The binder covered a largely hydrophobic surface on an outer membrane beta-barrel domain protein from Gemmatimonadota. Several strands rich in leucine and valine formed much of this site, bordered by loops and by a helix near the target's N-terminus.

Target sequence: MIQSISRGAVAAALVASAASMQANAQAVTLAGGARMYGGDDGESALMVAVRTEFPVGTSALVEFASSVSDVPEPTRSAVRSVFEAQVQLPIPLGEVLTPYFGAGAGIGNVNRVSTSDDGGWKGVLSASAGVRVAVAEQLGVVVDARVRGIGTEFRGSHTDLTVGLRYQLNRPDRPRFRGAPR

The starting design, a 71-residue minibinder with three helices: MSREEIARRIIESLIEVAEVMLETLKELKNEFGDPEFDFLIEIAERMLKELREPKENGDFPYLLRFFDFLQ

Computed backbone of the complex, before any changes:
């Protein structure tokens, strides 16, 4: 019985992301995948995420993201929910392919049951790499890999591997990438 | 199989994914009632609209350009 993802926690994360990021966002991504917690041969859990992008200058963006996963085992420290901001650098390679890299920080809810008393909300640091593939005028597919560590000690690190659909909210005055169909 | 048929099949698979996303968001809205689910539902509906137009037109310029890029 994998009911470890609380439907309430998923709903709260999705609502918080949507409510805080509706205005002036350039794109929204709905994604799902696996959160891999390290340890014995890559224990993992299903996870979902919502990500919202805001442009910064001419070449960068800030992404706010919320995500939630199952907890792999009761006795193991696991990050269930994450709220984070990343600065990302997209690197267009032609008209439809855009790899990107990013780094950022946020907070994560850690489910720890040991005497070290680490349950609750903790700071996280993250780095990501991914690629966007345009499939329609305002829609792309995103593949994203994202590593996170808890606090400055990076204990309880995990990796998210996700695939998502990215909808561009803003109508560009020019093609988003040079050579895109007009 | 032609590149256009491959592109059509990819679009059809993405439509199925977006439909699952939309249905899931509607179920969550019914359970929790928060109005911000309406925004996410609208996004999923717009994703579907973007996918269904190329399928109806039989024209897949972004995927065909992606295939050209891979050569």
């Amino acid at each position: 019985m994998i009911q470890s993802i609380s439907r309430g926690a998923v709903a709260a994360a999705l609502v918080a992301s949507a409510a805080s990021m509706q205005a002036n966002a350039q794109a929204v991504t709905l994604a799902g995948g696996a959160r891999m917690y390290g340890g014995d041969d890559g224990e993992s859990a299903l996870m979902v995420a919502v990500r919202t992008e805001f442009p910064v200058g001419t070449s960068a963006l800030v992404e706010f993201a919320s995500s939630v996963s199952d907890v792999p085992e009761p006795t193991r420290s696991a990050v269930r929910s994450v709220f984070e901001a990343q600065v990302q650098l997209p690197i267009p390679l032609g008209e439809v392919l855009t790899p990107y890299f990013g780094a950022g920080a946020g907070i994560g809810n850690v489910n720890r049951v040991s005497t070290s008393d680490d349950g609750g909300w903790k700071g996280v640091l993250s780095a990501s790499a991914g690629v966007r593939v345009a499939v329609a005028e305002q829609l792309g597919v995103v593949v994203d890999a994202r590593v996170r560590g808890i606090g400055t000690e990076f204990r309880g690190s995990h990796t998210d591997l996700t695939v998502g659909l990215r909808y561009q909210l803003n109508r560009p005055d020019r093609p988003r990438f040079r050579g895109a169909p007009r | 199989m032609s590149r256009e048929e491959i592109a059509r099949r990819i679009i059809e698979s993405l439509i199925e994914v977006a439909e699952v996303m939309l249905e899931t968001l509607k179920e969550l809205k019914n359970e929790f009632g928060d109005p911000e689910f309406d925004f996410l539902i609208e996004i999923a509906e717009r994703m579907l609209k973007e996918l269904r137009e190329p399928k109806e037109n039989g024209d897949f310029p972004y995927l065909l350009r992606f295939f050209d890029f891979l050569q």

Each round made two swaps in the parent sequence, meaning the best design up to that point. All structures and binding effects were computed, and would need to be confirmed by experiment.

## Round 1: R46I and Y62V

With R46I in helix 2 and Y62V in helix 3, predicted binding was much weaker. The binder's Arg46 had rested against target Tyr167, while its Tyr62 had spanned target Val96 and the stretch from Ala134 to Glu137. A small valine probably could not cover that area, but the variant could not be placed reliably enough to tell. Neither swap was kept.

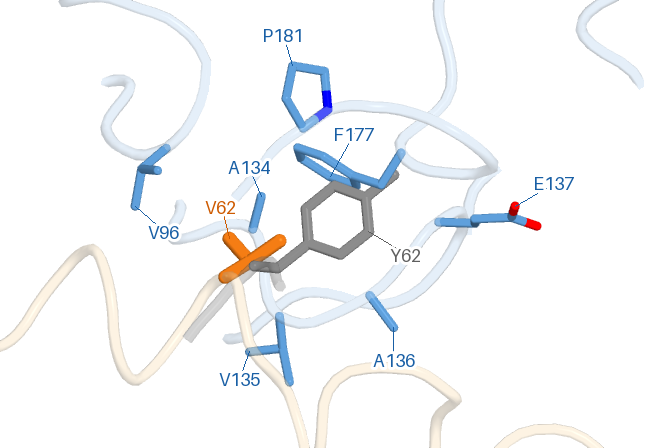
Y62V is shown near target Val96 and Ala134 to Glu137, with the old side chain gray, the new one orange and target residues blue. Here and below, any dashes link polar atoms that lie close in one sampled model; the discussion ignores those that don't recur across predictions.

## Round 2: R46Q and L63E

Pairing R46Q with L63E made the design far less likely to bind, by the model, and both were discarded. Leu63, in the binder's third helix, had touched target Val135. Burying a carboxylate against valine is generally costly, although without a dependable structure this explanation remained tentative.

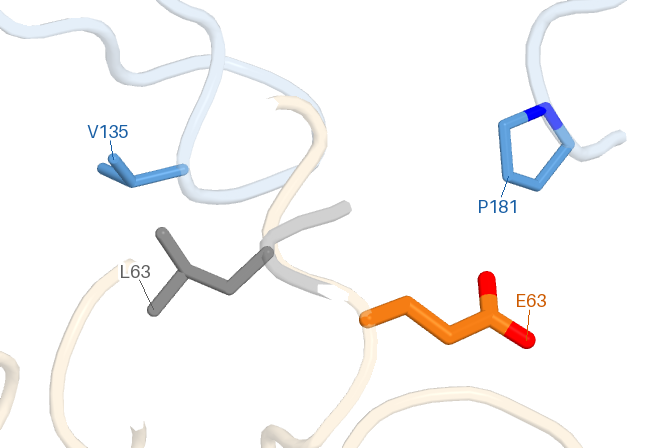
L63E is shown near target Val135 and Pro181, with the variant overlaid on the parent's pose.

## Round 3: E36M and R65K

E36M and R65K left predicted binding about the same. In helix 2, methionine met target Val15, Ala18 and Ala19 just as glutamate had. In helix 3, lysine preserved arginine's salt bridge to target Glu95 and its contact with Val96. Each replacement apparently did the old residue's job, and the parent sequence stayed as it was.

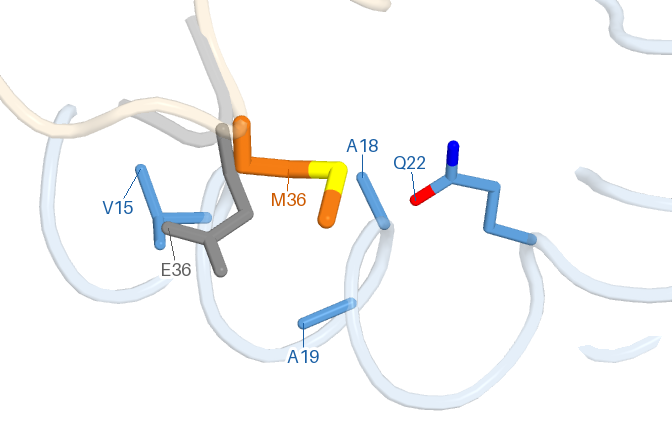
E36M is shown beside target Val15, Ala18 and Ala19.

## Round 4: R46K and L51I

The variant carrying R46K and L51I, both in helix 2, was expected to be a much weaker binder and was dropped. Lysine still reached target Tyr167, and isoleucine still reached target Leu139. Both swaps were chemically conservative, and the contacts did not explain the loss.

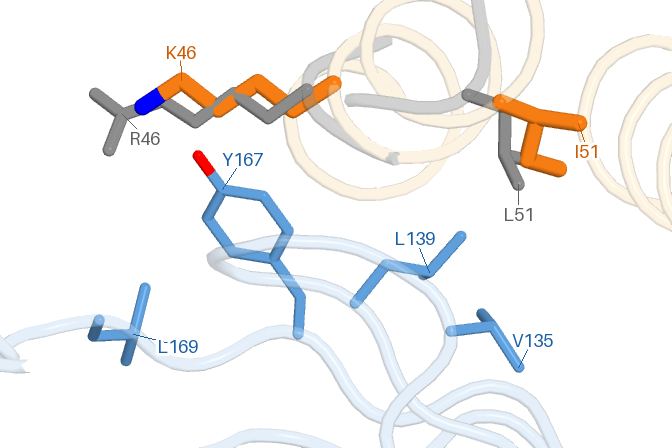
L51I and R46K are shown with target Val135, Leu139, Tyr167 and Leu169.

## Round 5: D34F and E36F

Predicted binding was weaker after D34F, in the loop following helix 1, and E36F. The binder's Phe34 retained the contact with target Val15, while its Phe36 kept target Val15 and Ala18 and traded Ala19 for Leu14. Two bulky rings may have fitted poorly here, or the lost acidic groups may have helped stabilize the start of helix 2. Neither was retained.

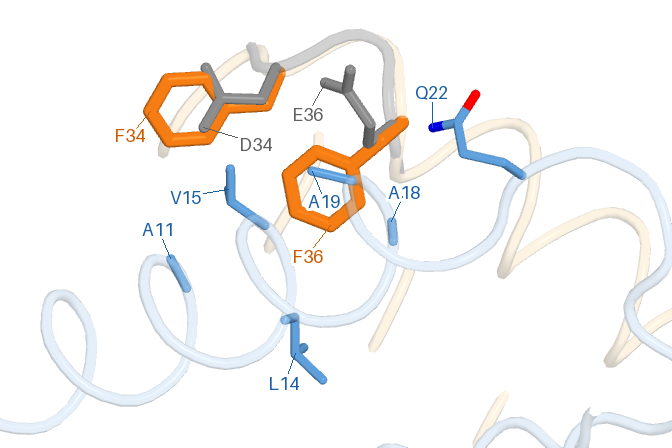
E36F and D34F are shown along target Leu14, Val15, Ala18 and Ala19.

## Round 6: L28G and Y62R

By the model, L28G with Y62R was much less likely to bind, so the parent sequence stood. Glycine in helix 1 gave up leucine's contact with target Arg7 and only grazed Val10. The binder's Arg62 hydrogen-bonded to the backbone of target Ala136 but lost tyrosine's other partners, and the binder shifted on the site. Both the narrower coverage and glycine's tendency to loosen helices could have contributed.

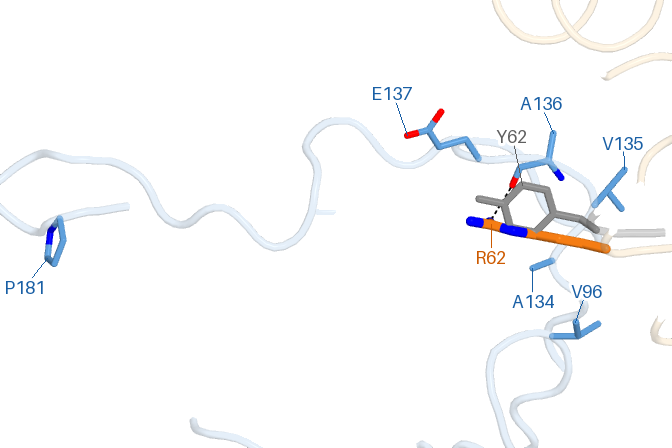
Y62R is shown with target Val96 and Ala134 to Glu137.

## Round 7: L28E and I43F

L28E and I43F gave far weaker predicted binding and were set aside. The binder's Leu28 had lain against target Arg7, and its Ile43 against target Tyr167. Glutamate might in principle pair with arginine, and phenylalanine stack with tyrosine, but no trustworthy arrangement emerged to support either idea.

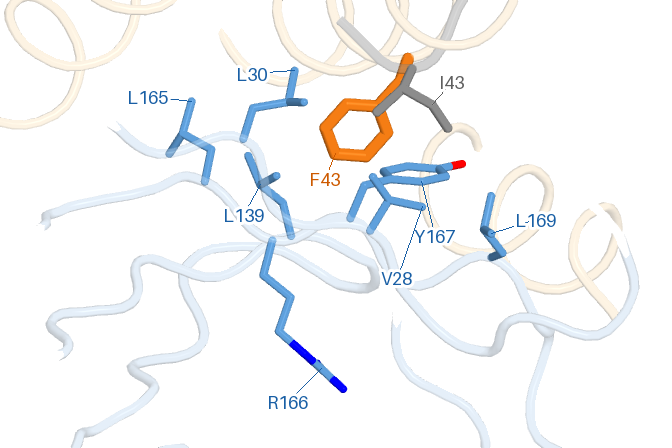
I43F is shown near target Val28, Leu30 and Tyr167, with the variant superimposed on the parent's pose.

## Round 8: L14I and F39Y

A much weaker binder was expected from L14I and F39Y, and neither was carried forward. In helix 1, isoleucine kept target Val141 but exchanged Val135 for Leu165. In helix 2, tyrosine met target Gln22 where phenylalanine had met Val28. Helix 3 also lost contacts with target Leu93 and Val96, suggesting that small changes of shape had disturbed the wider fit.

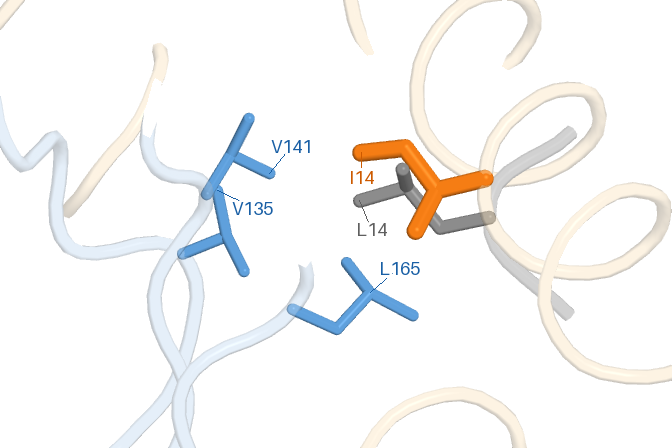
The binder's L14I is shown among target Val135, Val141 and Leu165.

## Round 9: E27F and F39W

Introducing E27F and F39W made the design less likely to bind, by the model. Glu27 in the binder's first helix had brushed target Arg7, whereas phenylalanine found no consistent partner. Tryptophan maintained the contact with target Val28, but other binder residues lost touch with target Leu14, Ala18 and Val96, perhaps to accommodate the larger ring. The pair was rejected.

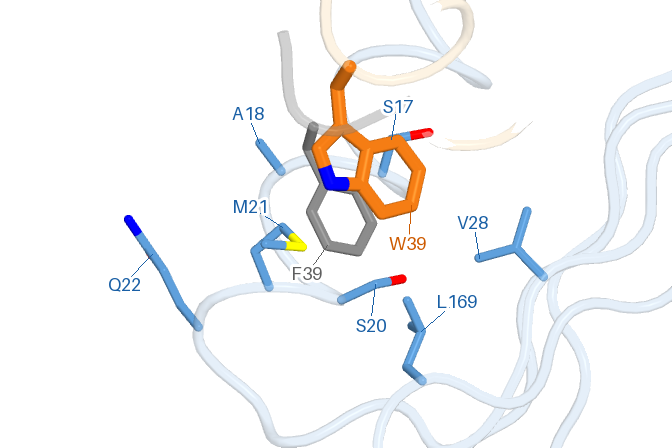
F39W is shown near target Ala18, Met21, Gln22 and Val28.

## Round 10: E36Q and E50W

Predicted binding became much weaker with E36Q and E50W, which were not kept. The binder's Glu36 had lain along the target helix. Its Glu50, in helix 2, had nestled among target Ala136, Gln138, Leu139 and Tyr167 and hydrogen-bonded to the backbone of Glu137 and Gln138. Tryptophan cannot accept hydrogen bonds as a carboxylate does, a plausible cause, though the variant's placement was too uncertain to check.

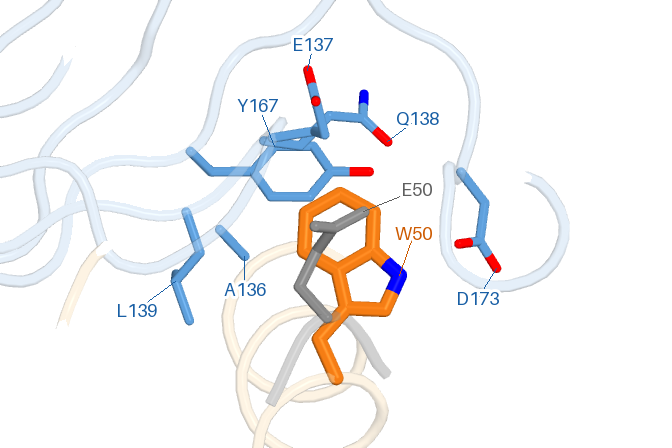
E50W is shown with target Ala136 to Leu139 and Tyr167.

## Round 11: A18M and F39S

The combination of A18M and F39S was expected to be a far weaker binder. Methionine in helix 1 made fuller contact with target Leu165 than alanine had, but the binder's Met21 lost that same partner. Serine gave up target Val28 and only skimmed target Met21. Crowding at one position and lost hydrophobic cover at the other were possible causes, and the parent sequence was unchanged.

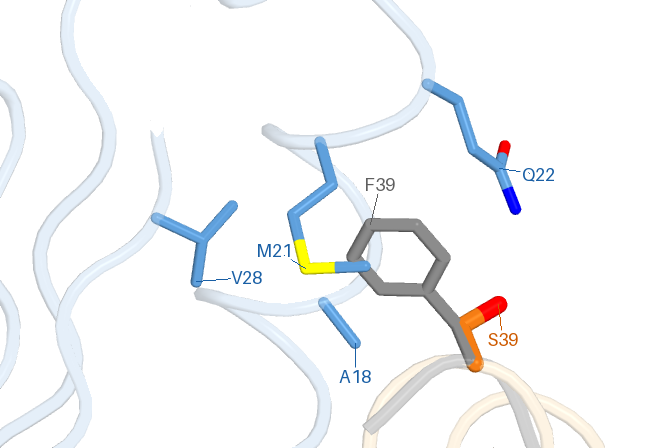
F39S is shown beside target Ala18, Met21, Gln22 and Val28.

## Round 12: E50K and L63V

After E50K and L63V, the design was much less likely to bind, by the model, and was discarded. Lysine stayed beside target Gln138 and Leu139 but made neither of glutamate's backbone hydrogen bonds. Valine still touched target Val135. The result again suggested a need for a hydrogen-bond acceptor at binder position 50, although shortening Leu63 may also have mattered.

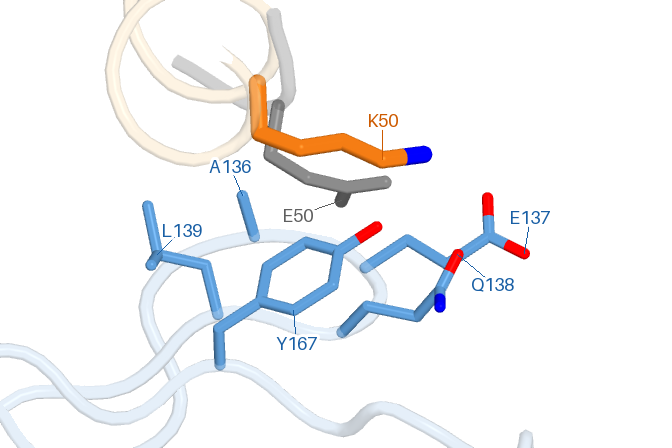
E50K is shown against target Ala136 to Leu139 and Tyr167.

## Round 13: F37L and R65E

With F37L and R65E, predicted binding was stronger. In helix 2, phenylalanine had touched target Ala11, Leu14 and Val15, whereas leucine touched only Leu14. Glutamate in helix 3 gave up the salt bridge to target Glu95, kept Val96 and reached Phe177.

The binder's Tyr62 now also met target Arg176 and Phe177 and hydrogen-bonded to Glu137. Helix 3 may therefore have settled more favorably, although neither swap could be credited alone. Both entered the parent sequence.

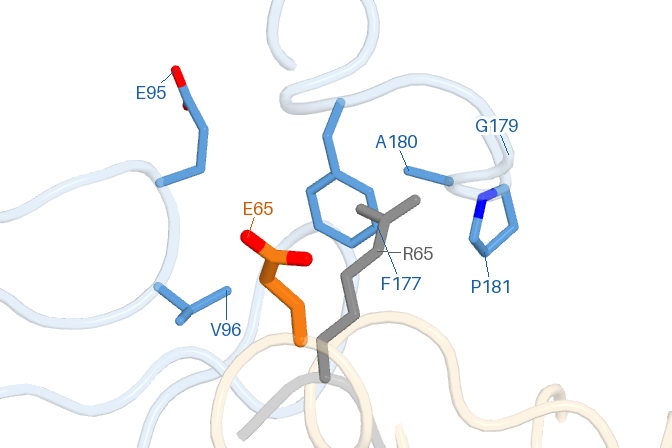
R65E is shown with target Glu95, Val96 and Phe177.

## Round 14: Y62W and E65M

Applied to the updated parent sequence, Y62W and E65M were expected to yield a much weaker binder. Tryptophan still covered target Ala134 to Glu137, but lacked tyrosine's hydrogen bond and its contacts with Val96, Arg176 and Phe177. Methionine held target Val96 but also lost Phe177. Greater hydrophobicity apparently could not replace those interactions, so the binder kept Tyr62 and Glu65.

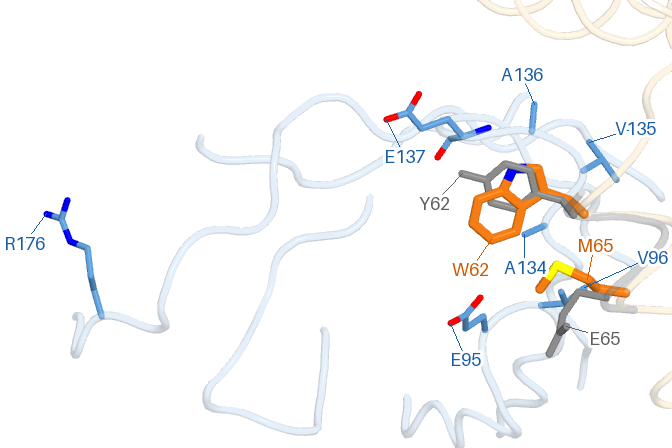
Y62W and E65M are shown near target Glu95, Val96 and Ala134 to Glu137.

## Round 15: R46K and L63I

R46K together with L63I left the design far less likely to bind, by the model, and neither was adopted. The new side chains retained their respective target partners, Tyr167 and Val135. The binder's Glu50 lost contact with target Tyr167, but this offered little explanation for so large a decline.

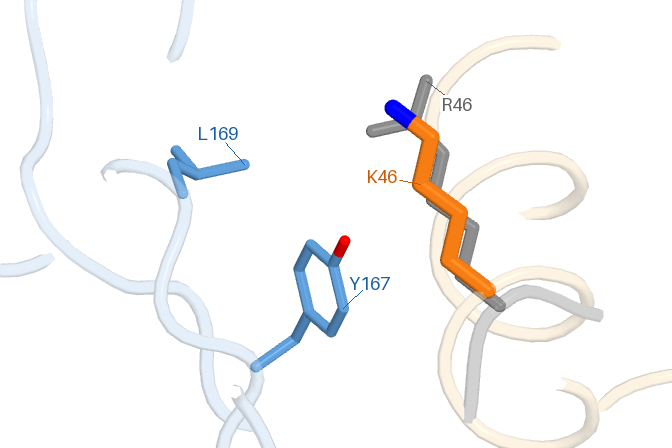
R46K is shown beside target Tyr167 and Leu169.

## Round 16: L40Y and F66L

The variant carrying L40Y and F66L was expected to be a stronger binder. In the parent sequence, Leu40 of helix 2 had touched target Val50. Tyrosine kept that contact, added target Leu14, Ala18 and Leu30, and hydrogen-bonded to Ser17 and the backbone of Leu14 and Ala18. A ring tipped with a hydroxyl seemed well suited to this junction of the target's helix and strands.

In helix 3, leucine preserved phenylalanine's contacts with target Val96 and Val133. Elsewhere, the binder's Glu27 gained a salt bridge to target Arg7, while its Glu50 lost target Tyr167. The swaps were not tested separately, and both passed into the parent sequence.

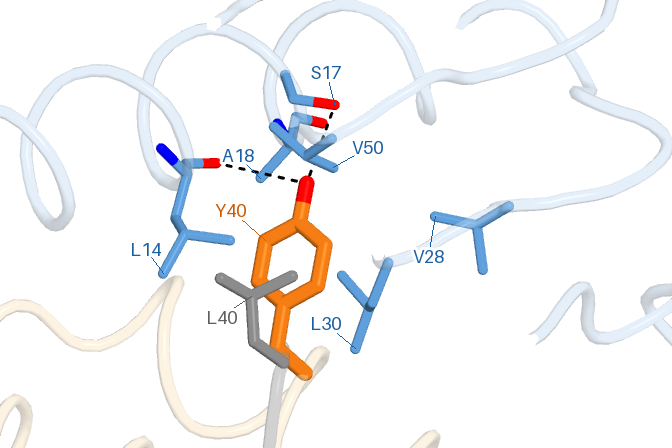
L40Y is shown among target Leu14, Ser17, Ala18, Leu30 and Val50.

## Round 17: T24Y and M47I

Much weaker predicted binding followed T24Y and M47I, and both were dropped. The binder's Thr24, in helix 1, had made no lasting target contact, but its Met47, in helix 2, had reached target Leu30, Leu139, Leu165 and Tyr167. Branched isoleucine might not fill that space as flexible methionine did, or the added tyrosine might have interfered. No reliable complex was available to distinguish these possibilities.

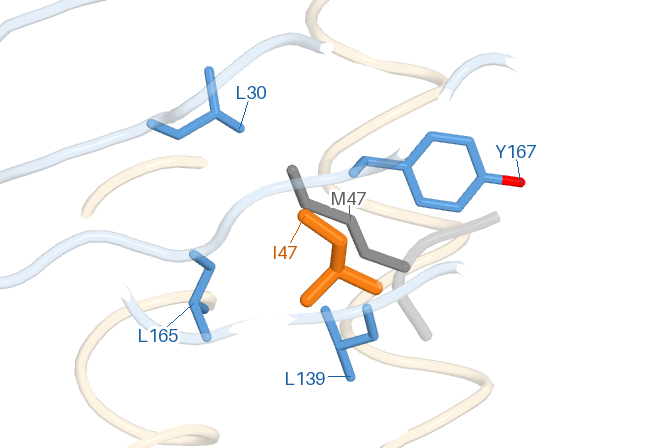
M47I is shown with target Leu30, Leu139, Leu165 and Tyr167.

## Round 18: T24Y and E50I

When T24Y was paired with E50I, the design was far less likely to bind, by the model. Tyrosine met target Leu46 and Val48 and hydrogen-bonded to the backbone of Leu46 and Asp70. Isoleucine touched only target Tyr167, forfeiting glutamate's backbone hydrogen bonds. The binder moved, and its Glu27 lost the salt bridge to target Arg7. The new contacts apparently did not compensate, and neither swap was kept.

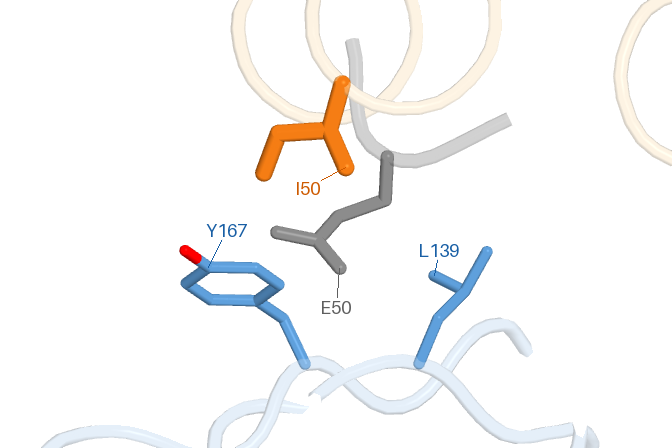
E50I is shown near target Leu139 and Tyr167, with the parent binder overlaid on the variant's pose.

## The resulting design and the target's preferences

The best design overall came from round 16 and carried F37L, L40Y, R65E and F66L. It was expected to be a stronger binder than the starting design, and its interface was predicted with confidence.

Final sequence: MSREEIARRIIESLIEVAEVMLETLKELKNEFGDPELDFYIEIAERMLKELREPKENGDFPYLLELFDFLQ

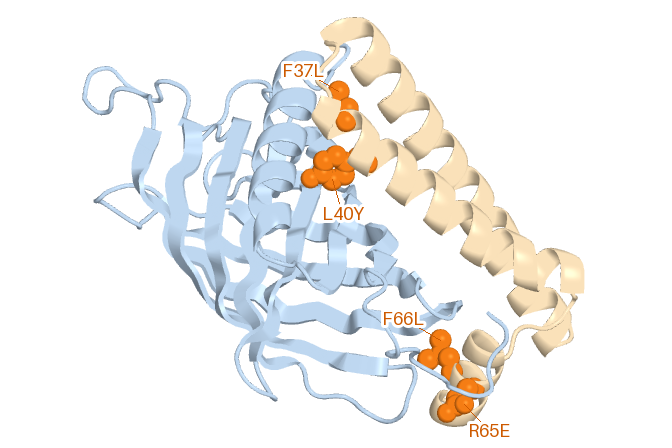
The final complex is shown with the target pale blue, the binder pale orange and the side chains that differ from the start as orange spheres.

The predictions favored a hydrophobic center, with binder Leu14, Met21, Ile43, Met47, Leu51 and Leu63 covering the target's strands, and binder Leu66 and Phe69 extending that cover toward target Leu93, Val96 and Leu97. Around it, they favored side chains that combined close fit with hydrogen bonding: Tyr40 between the target's helix and strands, Glu50 at the backbone of target Glu137 and Gln138, and Tyr62 across target Ala134 to Glu137. The binder's acidic Glu27 and Glu31 complemented target Arg7.

Leucine was favored at binder positions 37 and 66 in the company of Glu65 and Tyr40, respectively, and a salt bridge to target Glu95 appeared dispensable. The predictions argued against replacing binder Phe39, Arg46, Glu50, Tyr62 or Leu63, and against tyrosine at position 24, glycine or glutamate at 28, or paired phenylalanines at 34 and 36. Because swaps always came in pairs, each of these preferences remained an inference, but neither extra bulk nor chemical similarity was a dependable guide to predicted binding.